Designing a minibinder against the sulfurtransferase TusA

The starting design was an 81-residue minibinder that laid its strands and loops against the helices of its target, the bacterial sulfurtransferase TusA. Every structure and outcome here was computed, and none was measured in an experiment.

Target sequence: MAQSVQADKVVDARGAQCPGPLVELVRAIKEVPIGAVVELWTQEPRTKDDAKAWCERAGHEFLGAFPADGYERVLVRRTK

Starting binder: HFHLHNLPAGLFETEYEGEKVGGPYFLQLGERYYVAVYDATSEYSEEPRYAVLVFDEDRDFVWEREMTEREADRFLDRLLQ

Predicted structure:
């Protein structure tokens, strides 16, 4: 069900340590239209929590973090 | 190696949650983001604590973490590599 959300842009931040994945996520959100979904790939376990906190502060939608083979897919929708 | 007190103070200020933030310490690391460090020590802290904030090249908030001095020194040292 949650995995039916389609990403409009994929950002590969695997291998990056904090704050690298968040820096890439924020940049990508600014590059997509309002309403678009960015999917961030990360191997840093804290990324999902950091992304959720960032969404709450920046006013975007945290859609979730989903497992993949050896990394996580963190999905965020730009709402403004 | 890299010491918090060697950074120029007050070179960068921005707003975070409606409050102006900036540190006595400021560092631009490359063209991609800025790091501000300020004293977050409370009366309940057993040692100095620092809030480390990261902003992107547009000076928009990206990330924050509260750290001990040792943790902040190691974090900043890693970023300078």
């Amino acid at each position: 069900m949650a995995q039916s959300v389609q990403a409009d842009k994929v950002v590969d931040a695997r291998g990056a340590q904090c704050p690298g994945p968040l820096v890439e996520l924020v940049r990508a959100i600014k590059e997509v239209p309002i309403g678009a979904v960015v999917e961030l790939w990360t191997q840093e376990p804290r990324t999902k929590d950091d992304a959720k906190a960032w969404c709450e502060r920046a006013g975007h939608e945290f859609l979730g973090a989903f497992p993949a083979d050896g990394y996580e897919r963190v999905l965020v929708r730009r709402t403004k | 190696h890299f010491h918090l007190h060697n950074l120029p103070a007050g070179l960068f200020e921005t707003e975070y949650e409606g409050e102006k933030v900036g540190g006595p310490y400021f560092l631009q690391l490359g063209e991609r983001y800025y790091v501000a460090v300020y004293d977050a020590t409370s009366e309940y802290s057993e040692e100095p604590r620092y809030a480390v904030l990261v902003f992107d090249e547009d000076r928009d908030f990206v990330w924050e973490r509260e750290m001990t001095e040792r943790e902040a020194d190691r974090f900043l040292d890693r970023l300078l590599q």

At the center, on the binder's fourth strand, V62 rested against target L22, V23 and V26, while W63 covered target C18, P19 and L22 and hydrogen-bonded to target D50. Around them lay salt bridges, joining binder R32 to target E24, binder E57 to target R27, binder E64 to target R57, and binder R65 to target D50. The binder's loop residues D56, D58 and D60 all paired with target K30. Each trial mutated the best design so far, called the template.

1. Y16->W with R32->W was a predicted regression from the template. In a binder loop, Y16 had only grazed target R57, while R32, on the second strand, had paired with target E24 and leaned on target R27. Tryptophan cannot form that salt bridge, which may have mattered, but the variant could not be placed reliably.

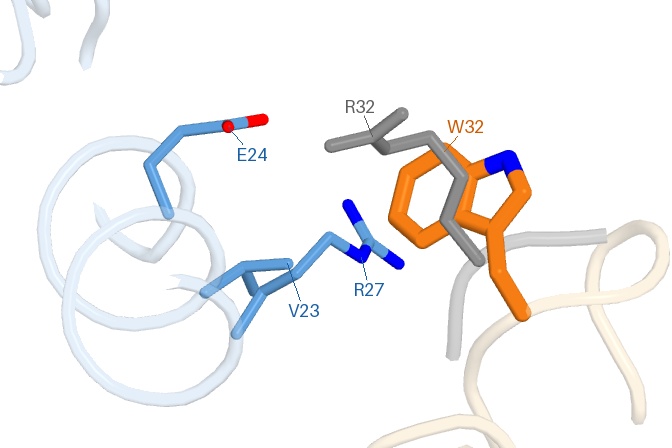
Binder R32->W overlaid on the template's pose, with the old side chain gray, the new one orange, and target V23, E24 and R27 blue. Here and below, any dashes link polar atoms that lie close in one sampled model; the text goes by what most predictions agree on, which may be fewer bonds.

2. In silico, E13->Y with V62->I lowered affinity sharply. Binder loop residue E13 had made no lasting contact, whereas V62 had sat against target L22, V23 and V26. No dependable pose emerged, so the contacts could not explain the loss or assign it to either mutation.

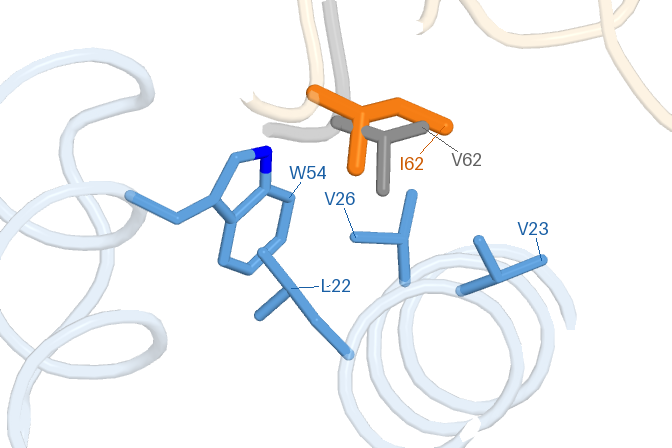
Binder V62->I beside target L22, V23, V26 and W54.

3. R32->E with D56->Y yielded a binder expected to grip the target far less firmly. Binder R32 had paired with target E24, and binder D56 with target K30. The new pose was uncertain, but setting an acid opposite E24 while removing one opposite K30 plausibly spoiled the charge match.

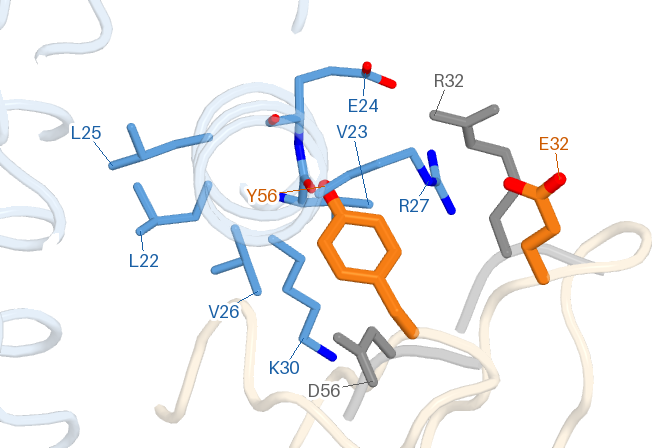
Binder R32->E and D56->Y overlaid on the template's pose, near target E24, R27 and K30.

4. With F61->D and V62->W, predicted affinity decreased greatly. Binder loop residue F61 had lain against target R57 and made a backbone hydrogen bond to target W54, next to the hydrophobic contacts of binder V62. Losing a ring and adding bulk beside it may have disturbed this stretch, though there was no trustworthy pose to inspect.

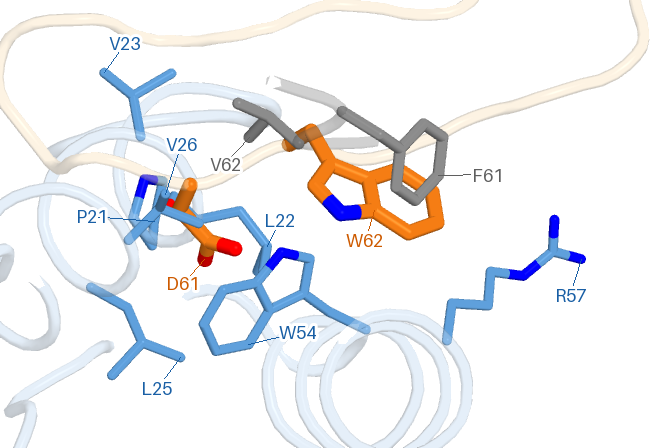
Binder F61->D and V62->W overlaid on the template's pose, near target L22, V23, W54 and R57.

5. For R32->K with D60->P, the computed consequence was a large loss in binding. Lysine retained the charge that binder R32 had offered target E24, but proline removed the acid that binder D60 had offered target K30 and may have strained the loop. The variant found no convincing pose, and the starting design remained the template.

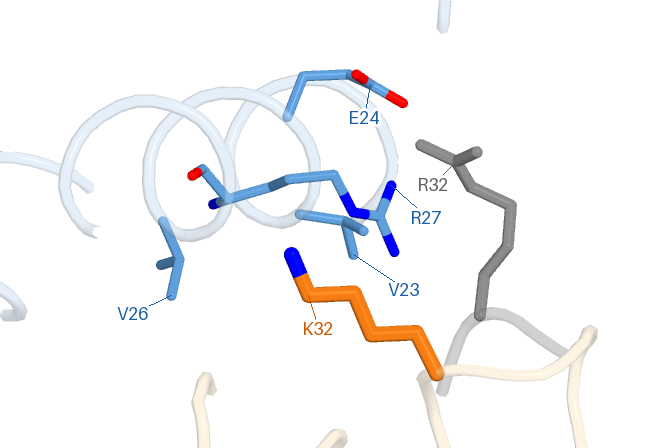
Binder R32->K overlaid on the template's pose, near target E24 and R27.

6. Q28->Y with L29->K was likely a large improvement in predicted binding. Neither original binder residue had held a steady contact. Now Y28, on the first strand, lay across target V23 and E24 and hydrogen-bonded to E24, while K29, in the following loop, formed a salt bridge with E24, though close to the like-charged target R27. Binder E31 also gained a bridge to R27. Engaging more of this helix probably explained the gain, and both mutations entered the template.

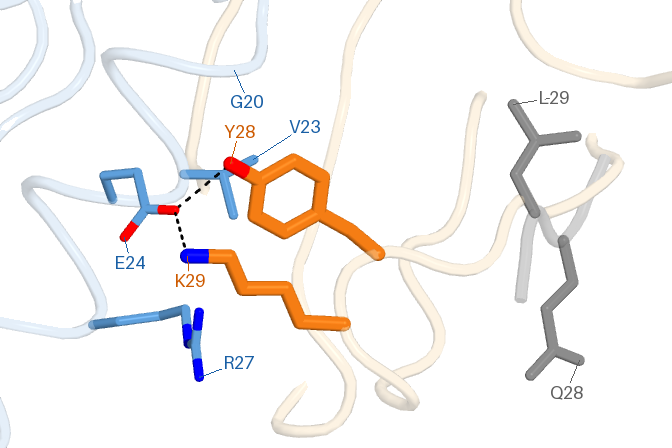
Binder Q28->Y and L29->K near target G20, V23, E24 and R27, with the old binder overlaid on the new pose.

7. F2->L with V62->I brought essentially no predicted change from the new template. Binder position 2, in a loop, stayed out of the interface. Binder V62 had touched target L22 and V23 in this template, and isoleucine reached V26 as well, while binder D60 lost its bridge to target K30. The template was kept.

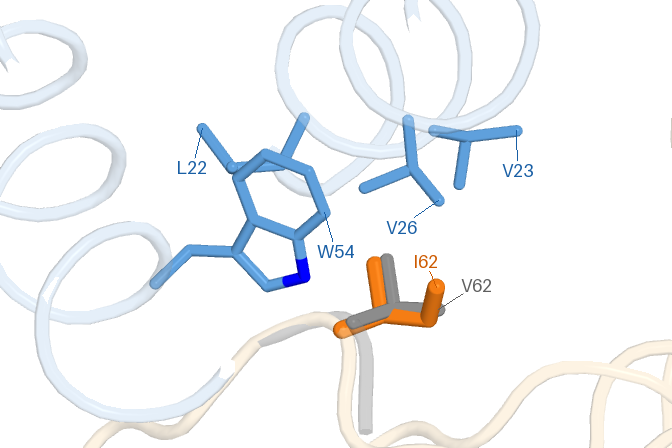
Binder V62->I with target L22, V23, V26 and W54.

8. In silico, E15->D with V62->I left affinity about where it was. Binder loop position 15 had no regular partner before or after, and I62 again added target V26 to its contacts without evident benefit. This tolerance suggested that the loss in trial 2 came from E13->Y, or from a starting design less able to accommodate isoleucine.

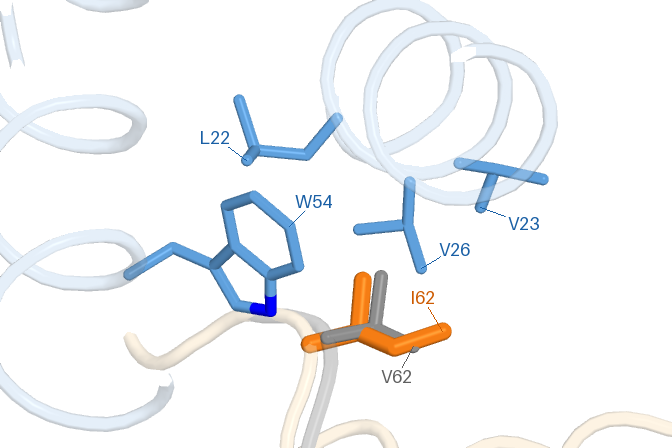
Target L22, V23, V26 and W54 around binder V62->I.

9. F61->Y with R65->F gave a binder predicted to hold the target much less firmly. Binder Y61 stayed against target R57 but lost the packing and backbone hydrogen bond with target W54. On the fourth strand, F65 touched target C18, P19, R46 and D50 but gave up the salt bridge to D50, and binder D58 lost its bridge to target K30. The added packing apparently could not replace those polar links.

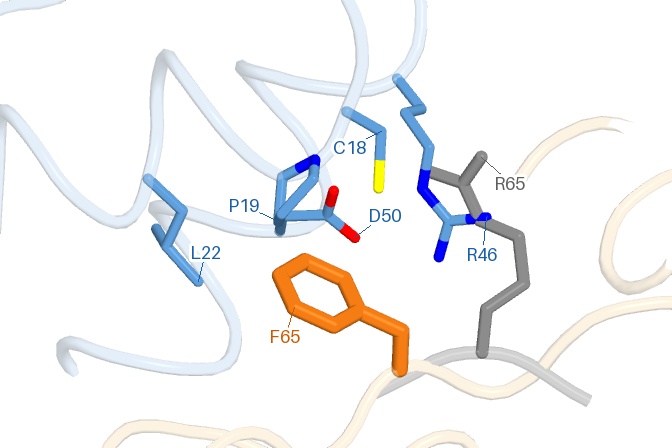
Binder R65->F among target C18, P19, L22, R46 and D50.

10. With K29->H and V62->W, modelled affinity was roughly maintained. Binder H29 touched target R27 but no longer paired with target E24, and W62 left target L22 and V23 for R57. Binder F61 took over L22, and the backbone hydrogen bond to target W54 passed to binder D60. This rearrangement may have offset the losses, but the template stood.

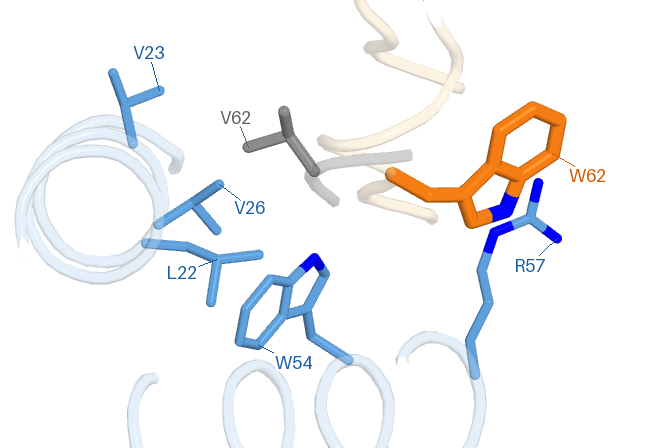
Binder V62->W near target L22, V23, V26, W54 and R57.

11. For P24->T with E31->H, the computed consequence was a gain in binding. Binder position 24, on the first strand, made no stable contact either way. On the second strand, H31 rested against target R27 where glutamate had formed a salt bridge. Binder K29 moved off R27 and settled against target E24, and binder V54 met target P19. Less repulsion between K29 and R27 may have helped, as may removing proline from a strand. Both mutations joined the template.

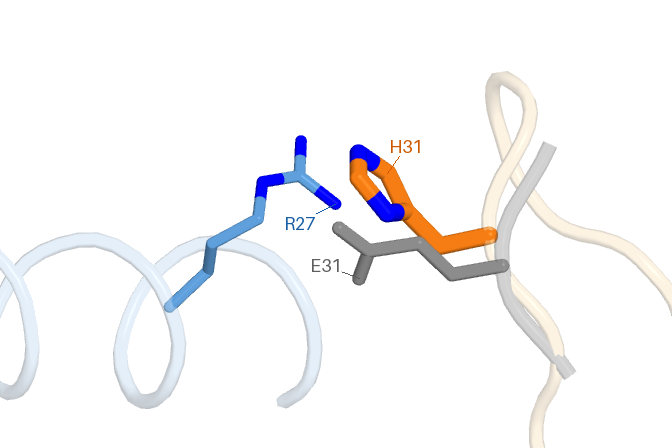
Binder E31->H beside target R27.

12. E64->D with L79->F was likely a setback for predicted binding. On the binder's fourth strand, the shorter D64 still paired with target R57, and on its helix, F79 touched target P19 as leucine had. The contacts did not explain the decline.

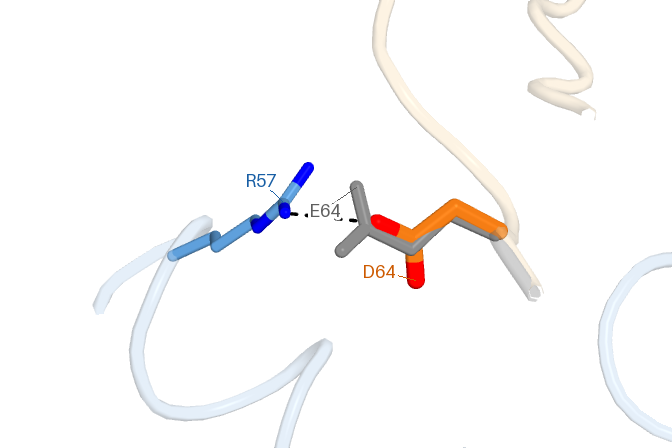
Binder E64->D beside target R57.

13. D56->G with L79->F was a modelled step back from the template. Glycine removed binder D56's salt bridge to target K30, and both F79 and V54 of the binder lost touch with target P19. The missing charge, a looser loop or a poorly fitting ring could each have contributed.

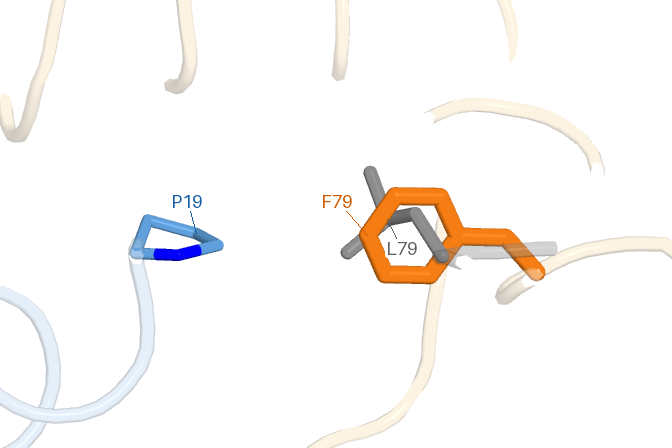
Binder L79->F near target P19.

14. In silico, W63->F with R78->V cut affinity severely. Binder F63 still met target P19 and D50 but no longer reached C18 or L22, and without the indole NH it could not hydrogen-bond to D50. On the binder's helix, R78 had lain along target Q17 and hydrogen-bonded to the backbone of C18, whereas valine merely brushed Q17. Either set of losses could have been responsible.

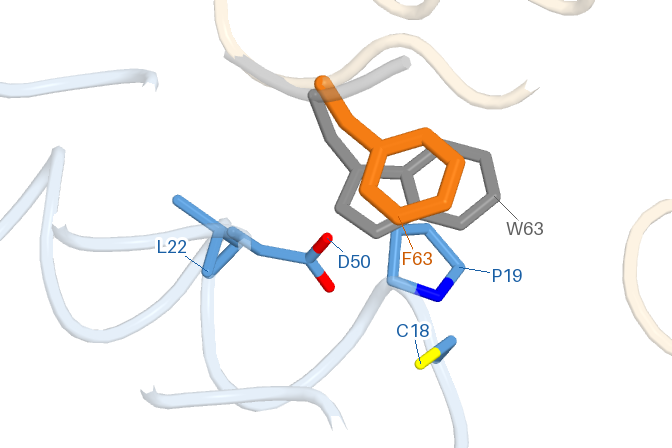
Binder W63->F among target C18, P19, L22 and D50.

15. K29->N with V54->I yielded a binder expected to grip about as firmly as the template. Binder N29 only skimmed target E24, losing the salt bridge, while I54, on the third strand, kept the contact with target P19. This hinted that Y28 mattered more than K29 in trial 6, although neither was tested alone. The template stayed unchanged.

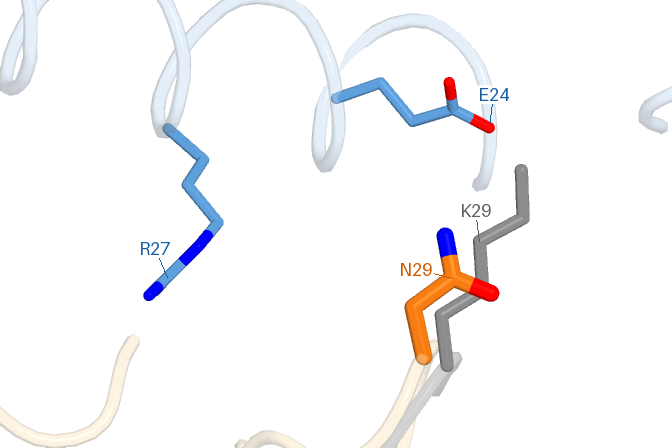
Binder K29->N near target E24 and R27.

16. With F61->V and E64->H, predicted affinity held about steady. Binder V61 lost the backbone hydrogen bond to target W54 and scarcely reached W54 or R57, while H64 gave up the salt bridge to R57. Binder V62 also slipped off target L22 and V23. The contacts left it unclear why this cost so little, and neither mutation was carried forward.

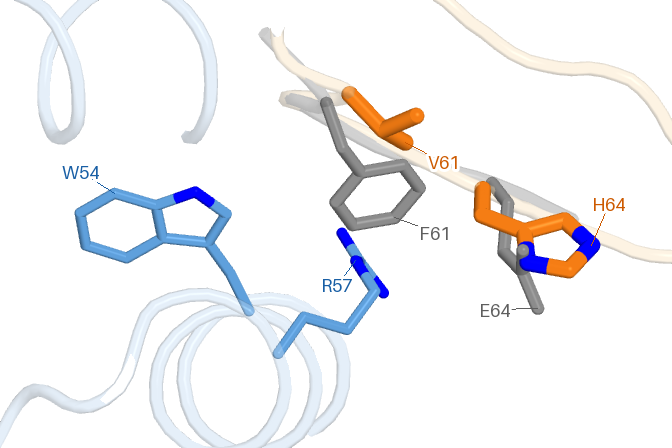
Binder F61->V and E64->H beside target W54 and R57.

17. For R65->I with L79->F, the computed result was a loss in binding. Binder I65 still touched target R46, now without a like charge, but could not pair with target D50. F79 made only glancing contact with target P19, which gained binder F26 as a neighbor and lost V54. Both the missing bridge and L79->F had accompanied earlier losses, so either could have been the cause.

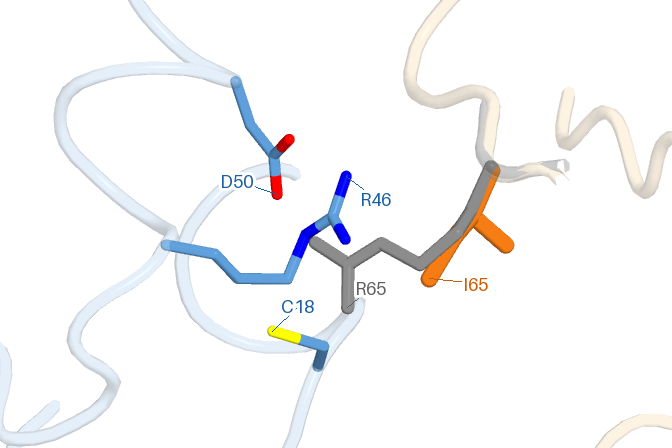
Binder R65->I near target C18, R46 and D50.

The best design was the template from trial 11, carrying P24->T, Q28->Y, L29->K and E31->H. It was predicted to bind far better than the start, with a confidently modelled interface.

Final binder: HFHLHNLPAGLFETEYEGEKVGGTYFLYKGHRYYVAVYDATSEYSEEPRYAVLVFDEDRDFVWEREMTEREADRFLDRLLQ

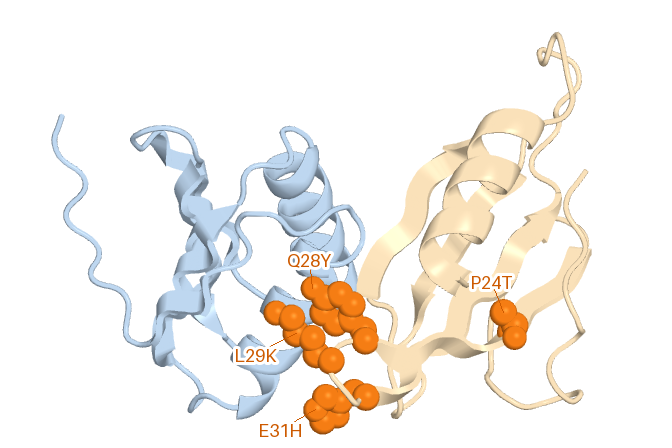
The final complex, with the target pale blue, the binder pale orange, and side chains that differ from the start as orange spheres.

Along the target helix bearing V23, E24 and R27, the predictions favored an aromatic hydrogen-bond donor at binder position 28, lysine at 29 and histidine at 31, together with threonine at binder position 24, away from the interface. These arrived in pairs, and the lysine appeared replaceable. Around target Q17, C18, P19 and D50, they favored keeping binder W63, R65 and R78, large side chains that combined packing with a hydrogen bond or salt bridge. Hydrophobic binder residues V54, F75 and L79 surrounded target P19, and the acidic binder loop of D56, D58 and D60 matched target K30.

Binder positions 61, 62 and 64 tolerated some changes, depending on context, but no such variant surpassed its template. The predictions argued against phenylalanine at binder position 79, hydrophobic replacements for R65, removing the acids at 56 or 60 and, in the starting design, replacing R32, although each warning rested on paired mutations. Overall, they favored extending the binder's contact around target E24 while preserving its polar links to target K30 and D50.